Student: The target is a DUF222 domain-containing protein from Actinomycetes, possibly just one domain of it: MTSFAGWSAAELTALAKALHEARFAHEPNDSLVWQSPTVIDLHVAALQELERRRPRRPGSGAPSNGERWLRWRGRPEQEVVVRNLARDPELLQRCRDEGAPFVRALLRPFILEDADVDAILSQARATDRWPDGDADSDERTPAP

The starting binder is a nanobody, numbered sequentially along its chain: EVQLVESGGGLVQAGGSLRLSCVASGISSLGDYLAWYRQPPGNERDWVATIYHGGTTYADSVKGRFTVSRDNAKNTLYLQMNSLEPEDTATYYCWDFWEDIWGQGTLVTVSS

The predicted pose of the binder on its target:
């Protein structure tokens, strides 16, 4: 199953996109899918194989701020992950108890620095308290 | 070969506005995971904004001033840049995550 011998880059891309959407693109995600070790392992395998196949592009340059292909920072999916964690108190508590290694494993193969992990966990706690009843936290900000 | 082509750069006064465009050549459509980066003169390329399935994120330095959007009918990614400042001077690039391809860049110069 994890052998991609004979798969084209296009076939791998389609698989990786489908698995990425299943894990990250929709809200609410199906908890049996986005947390599934089987789904995660297949997603990891597809993305890693695509990364291995990519030629180094002349002049394209890796971004200096750590914007590797699989870097987590700057991804809009963080909002979906935060809301899914807020919705699943047992998983969120496990993320807090086990810390960064567990969060990184859950979001494989994406590369998270400690600040990325902290942001996710901090935002999940704030979203869990949403709404806090403060009218100024609404999209409207009327004068007092 | 697939290439991304940016356009809309130029010289603009501080406080002005500019809209950049990015289109794909040689393919039927842009992907669904796109970003803008910029490279200030003599500096490294910095992330500006990302769009994926309608979700958007922005670098702190551009929040509230820049808007990333796409028009699927025109197969075009946009960056609307308002309240431009001299520090926004850079070559701006679009990037397609799934294809890992970059455009050639379009130069934006903001004069004081």
């Amino acid at each position: 199953m994890t052998s991609f011998a004979g798969w084209s880059a296009a076939e791998l891309t389609a698989l990786a996109k489908a698995l990425h959407e299943a894990r990250f693109a929709h809200e609410p995600n199906d908890s049996l899918v986005w947390q599934s070790p089987t789904v995660i392992d297949l997603h990891v395998a597809a993305l890693q194989e695509l990364e291995r196949r990519r030629p180094r592009r002349p002049g394209s340059g890796a971004p200096s701020n750590g914007e590797r292909w699989l870097r987590w920072r700057g991804r809009p999916e963080q909002e979906v992950v935060v809301r899914n964690l807020a919705r699943d108190p047992e998983l969120l508590q496990r993320c807090r108890d086990e810390g960064a290694p567990f969060v990184r494993a859950l979001l494989r193969p994406f590369i998270l620095e400690d600040a990325d992990v902290d942001a996710i966990l901090s935002q999940a706690r704030a979203t869990d308290r949403w709404p806090d009843g403060d009218a100024d936290s609404d999209e409207r900000t009327p004068a007092p | 070969e697939v290439q991304l082509v940016e356009s809309g750069g130029g010289l603009v006064q501080a406080g002005g506005s500019l809209r950049l465009s990015c289109v794909a050549s040689g393919i039927s459509s842009l992907g669904d995971y796109l970003a803008w980066y910029r490279q200030p003169p003599g500096n490294e390329r910095d992330w500006v904004a990302t769009i994926y399935h309608g979700g958007t994120t922005y670098a702190d330095s551009v929040k509230g001033r820049f808007t990333v959007s796409r028009d699927n009918a025109k197969n075009t990614l946009y960056l609307q840049m308002n309240s431009l400042e001299p520090e926004d001077t850079a070559t701006y690039y679009c990037w397609d995550f799934w294809e890992d391809i970059w455009g050639q860049g379009t130069l934006v110069t903001v004069s004081s």

Where does it sit?

Tutor: Against the target's helices around H20 and E77, and loop residues including R54 and W69. Every structure and outcome here is a computational prediction, untested by experiment.

Student: Is binding gained or reduced with Y33F/E99Y?

Tutor: Greatly reduced, the prediction says. In CDR1, Y33 hydrogen-bonds to target R75 and E77, which phenylalanine's side chain cannot do; CDR3's E99 only grazes target R54. The variant has no reliable pose, and the starting design stays the parent, our best so far.

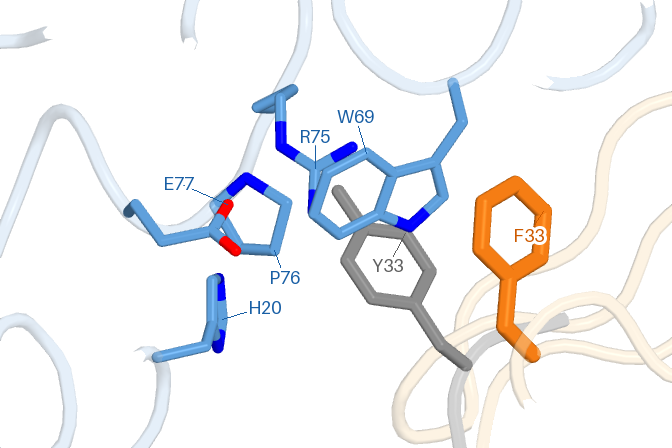
Y33F near target R75 and E77, with old side chains gray, new ones orange and target residues blue. The close-ups each come from a single predicted structure, whose polar contacts are dashed; the description keeps to bonds found in a majority of the models.

Student: In which direction does Y33F/Y52F push binding?

Tutor: Sharply downward in the model, with no dependable pose. CDR2's Y52 rests against target H20, P76 and E77. Both rings lose their hydroxyls, and the recurrence of Y33F suggests, without proving, that its hydroxyl matters.

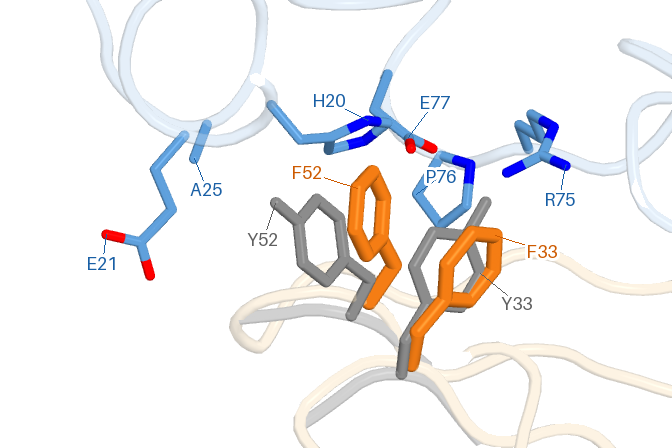
Y33F/Y52F laid onto the parent's pose, near target H20, R75, P76 and E77.

Student: If built, would W98R/D100S beat the parent?

Tutor: Probably not; it would fall far short. In CDR3, W98 lies against target A16, K17 and H20, while D100 forms a salt bridge with target R54. A broad ring and a charge pair go together, and no trustworthy pose emerges.

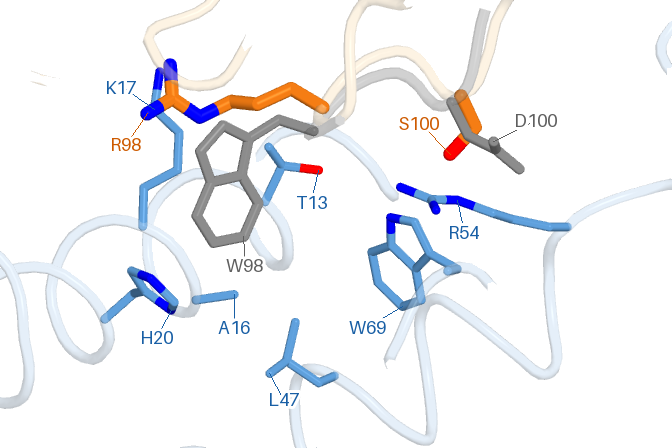
W98R/D100S laid onto the parent's pose, near target K17, H20 and R54.

Student: After D32N/W98Y, how well does it bind?

Tutor: Probably much less well, and its placement is uncertain. Neutralizing CDR1's D32 should ease repulsion from target E21, but tyrosine may cover the helix less fully than W98.

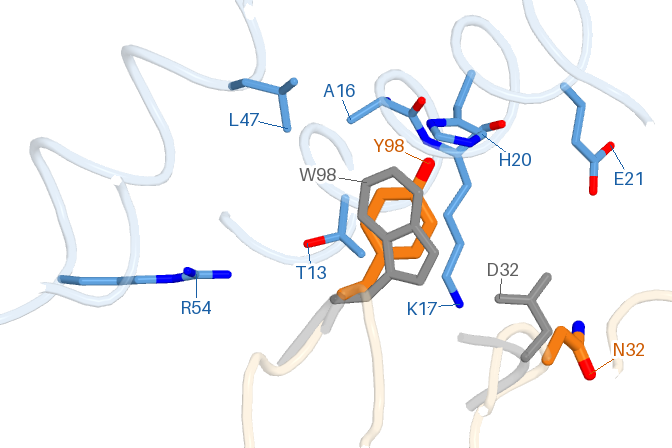
D32N/W98Y near target K17, H20 and E21.

Student: Is D32R/T50Y predicted to be the better binder?

Tutor: No, predicted far worse, without a credible pose. Arginine might complement target E21, but CDR2's small T50 hydrogen-bonds to the backbone of target G74 and touches P76, where tyrosine may not fit.

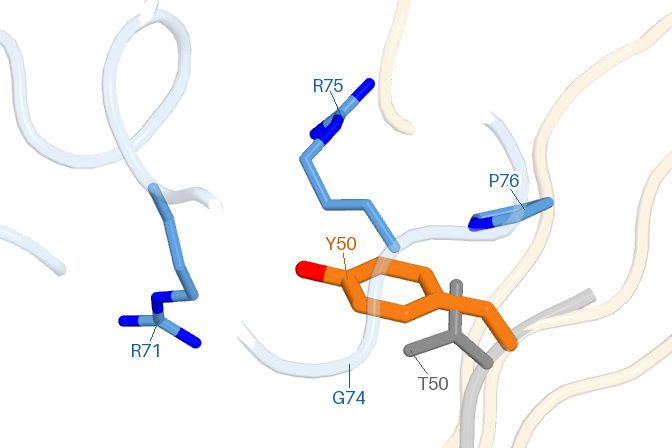
T50Y near target G74 and P76.

Student: Is binding gained or reduced with F97Q/I101E?

Tutor: Reduced, by prediction. CDR3's F97 nestles against target W69, R75 and F110; glutamine offers only a hydrogen bond to R75. Position 101 goes from no stable contact to brushing target R57, and binder W102 leaves target P63. Lost aromatic packing is a plausible cause.

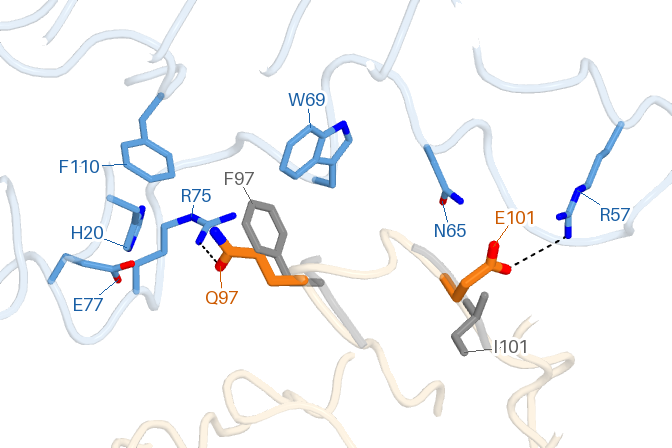
F97Q/I101E near target R57, W69, R75 and F110.

Student: Which way does Y52W/E99G push binding?

Tutor: Upward, in the model, so this candidate becomes the parent. Tryptophan keeps the tyrosine's contacts and also reaches target F24 and A25, suggesting that a wider ring suits this patch. G99 makes no lasting contact. The pose shifts: binder D32 pairs with target K17, Y33 meets P76 and W98 meets T13, while F97 loses its backbone hydrogen bond to W69. Neither edit can take sole credit.

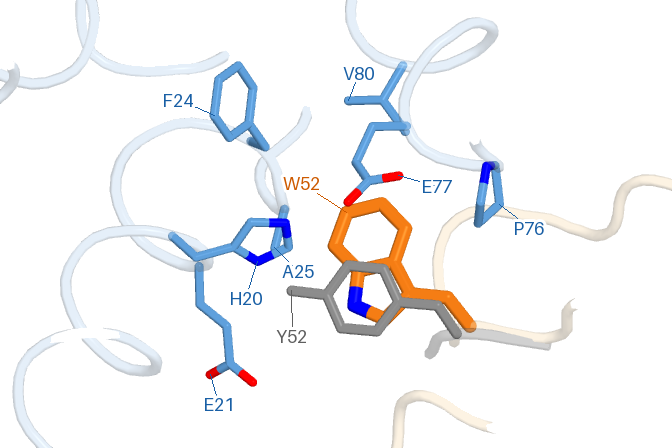
Y52W near target H20, F24, A25, P76 and E77.

Student: Would W98R/D100E outdo this parent?

Tutor: Probably not; it would trail badly, with no settled pose. Arginine replaces a ring spanning target T13, A16, K17, H20 and L47, and may be repelled by K17. Glutamate keeps the charge facing target R54 but changes its reach.

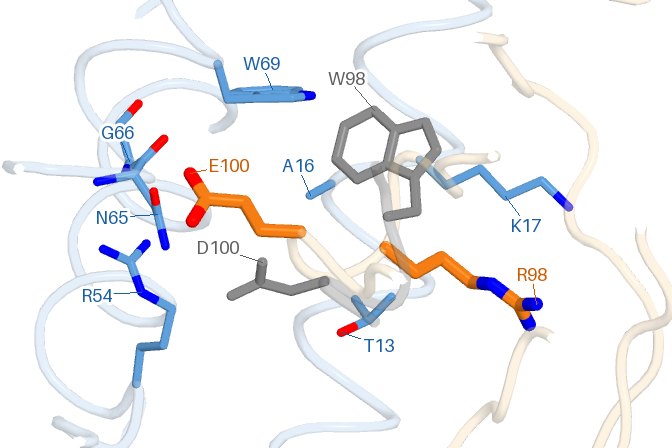
W98R/D100E near target T13, A16, K17 and R54.

Student: How well does it bind after G55S?

Tutor: Probably better, and the edit is kept. This CDR2 position only skims target P76 before and after, so its own contacts don't explain the gain. Binder W52 gains a hydrogen bond to target E21; perhaps serine steadies the loop.

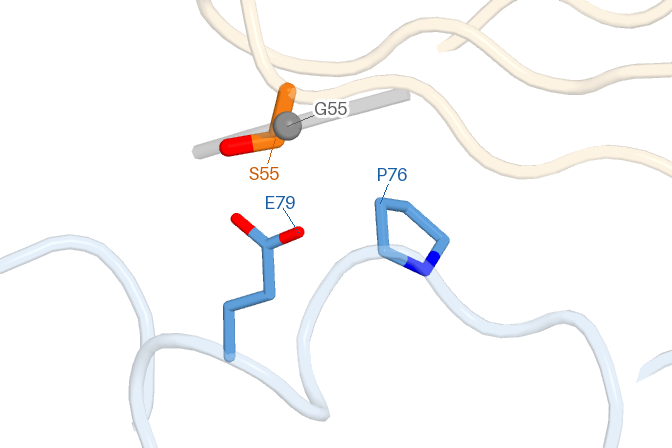
G55S near target P76 and E79.

Student: Is S55Y/W98D predicted to be better?

Tutor: No, predicted much worse. In a shifted pose, Y55 hydrogen-bonds to target E27 and touches V80, while D98 forms a salt bridge with target K17. But the tryptophan's packing against A16, H20 and L47 is gone, and the new polar contacts apparently don't compensate.

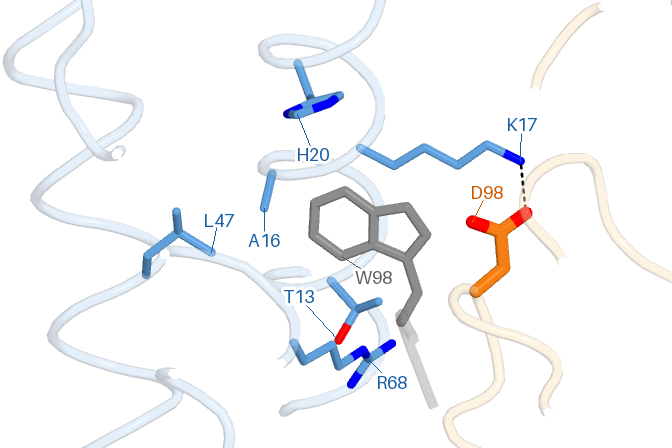
W98D near target A16, K17, H20 and L47.

Student: Does W52F/W98G gain or reduce binding?

Tutor: It greatly reduces predicted binding, leaving no reliable pose. Phenylalanine lacks the ring NH that W52 can offer target E21, and glycine leaves nothing to cover target A16, K17, H20 and L47.

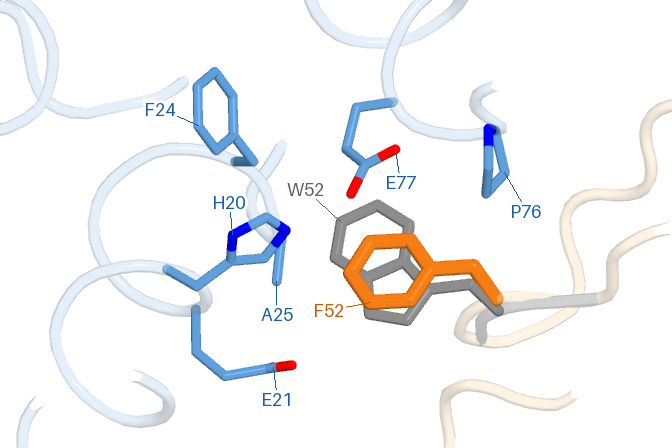
W52F laid onto the parent's pose, near target E21, F24 and P76.

Student: Where does Y33N/D100M push binding?

Tutor: Downward, in the model. N33 hydrogen-bonds to target R75 but gives up the tyrosine's hold on P76 and E77. M100 trades the salt bridge with target R54 for packing against L47, L50 and E51. The pose moves, and binder W52 loses its bond to target E21.

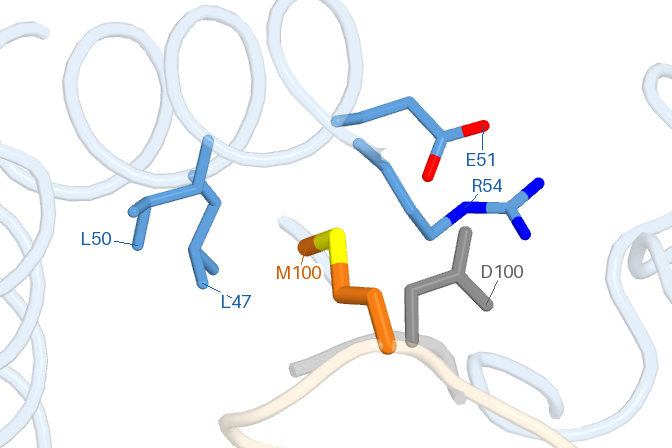
D100M near target L47, L50, E51 and R54, with the parent laid onto the new pose.

Student: Supposing W52M/W98I were made, would it beat the parent?

Tutor: Probably not; it would be far behind, with no convincing pose. Both replacements are hydrophobic, so the patches around target F24 and A16 may need broad, flat rings as well as nonpolar surface.

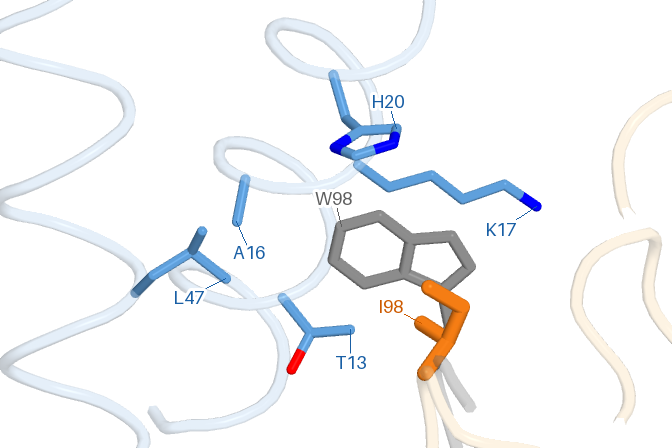
W98I laid onto the parent's pose, near target A16, K17, H20 and L47.

Student: And how well does it bind after W52K?

Tutor: Probably far less well. Lysine forms salt bridges with target E21 and E77 and still touches P76, but abandons F24 and A25; binder H53 also stops packing against E21. This lone edit suggests that charge pairing cannot replace the ring here.

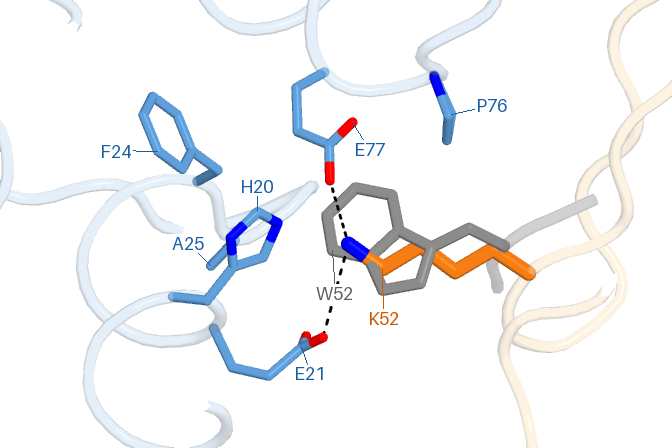
W52K near target E21, F24, A25 and E77.

Student: Is S29T/W95Y predicted to bind better?

Tutor: Yes, predicted better, and it becomes the parent. CDR1 position 29 has no stable target contact either way. In CDR3, W95 leans on target W69, whereas tyrosine touches P63 and hydrogen-bonds to R54. Binder W98 now reaches target W69, and D100 adds a salt bridge with R68. The tyrosine looks the likelier cause, though it isn't isolated.

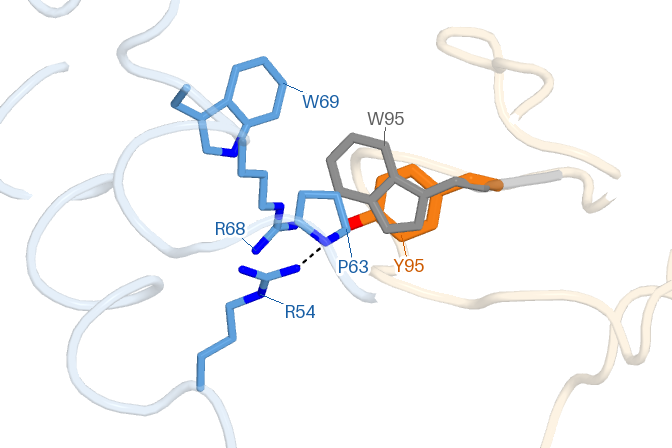
W95Y near target R54, P63, R68 and W69.

Student: Is binding gained or reduced with Y33V/D100E?

Tutor: Heavily reduced, by prediction, with no dependable pose. Valine cannot reproduce Y33's hydrogen bonds to target R75 and E77, and offers less surface to W69 and P76. Glutamate may overshoot D100's position by target R54 and R68.

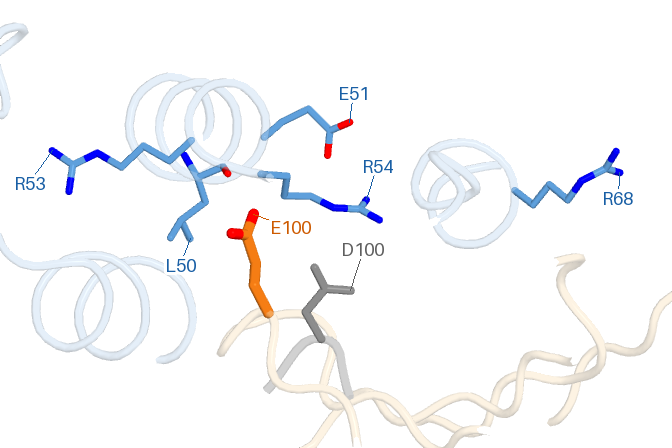
D100E near target R54 and R68.

Student: In which direction does Y95A/D100E move binding?

Tutor: Steeply downward in the model, again without a clear placement. Alanine removes Y95's hydrogen bond to target R54 and its ring against P63. D100E always comes with another edit, so its own cost is unknown.

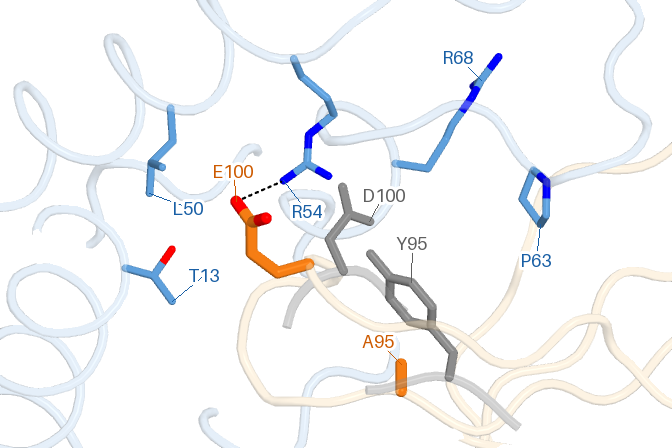
Y95A/D100E near target R54, P63 and R68.

Student: If built, would T50A/F97L beat the parent?

Tutor: Probably not; it would fall short. A50 still touches target P76, and L97 keeps the phenylalanine's contacts with target R68 and W69, so these contacts explain little. Elsewhere, binder Y95 loses its bond to target R54 and W98 leaves T13, hinting that CDR3 sits less snugly.

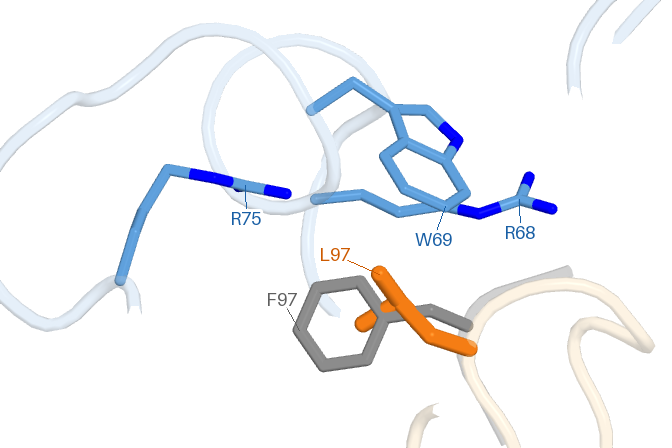
F97L near target R68, W69 and R75.

Student: Which design is best overall?

Tutor: The one carrying S29T/Y52W/G55S/W95Y/E99G, predicted to bind far better than the start, with a confidently modelled interface: EVQLVESGGGLVQAGGSLRLSCVASGISTLGDYLAWYRQPPGNERDWVATIWHGSTTYADSVKGRFTVSRDNAKNTLYLQMNSLEPEDTATYYCYDFWGDIWGQGTLVTVSS

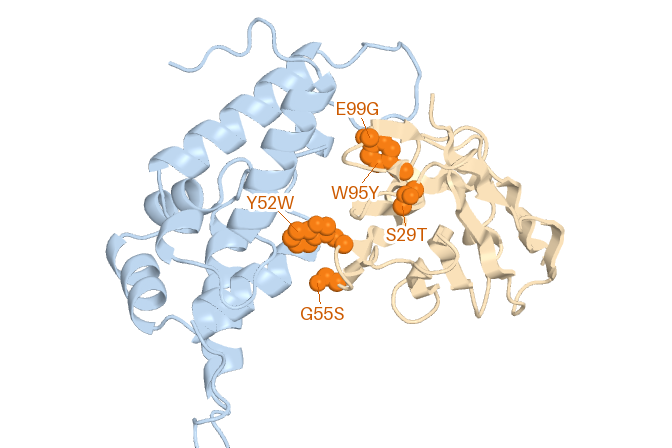
The final complex, with the target pale blue, the binder pale orange and side chains that differ from the start as orange spheres.

Student: So what does this target want from a binder?

Tutor: The predictions favor aromatic rings backed by well-placed polar groups. Binder W52 covers target F24, A25 and P76 and hydrogen-bonds to E21, while W98 spans the helix from T13 to H20. Y33 bonds to target R75 and E77, F97 lies against R68 and W69, and Y95 reaches R54. D100 supplies a short acidic side chain for target R54 and R68, and small polar residues suit binder positions 50 and 55.

They disfavor shrinking those rings at 33, 52, 97 and 98, stripping position 95 to alanine, or trading tryptophan for charge, even when salt bridges form. Most edits come in pairs, so the clearest single-position evidence is for tryptophan over lysine at 52 and serine over glycine at 55.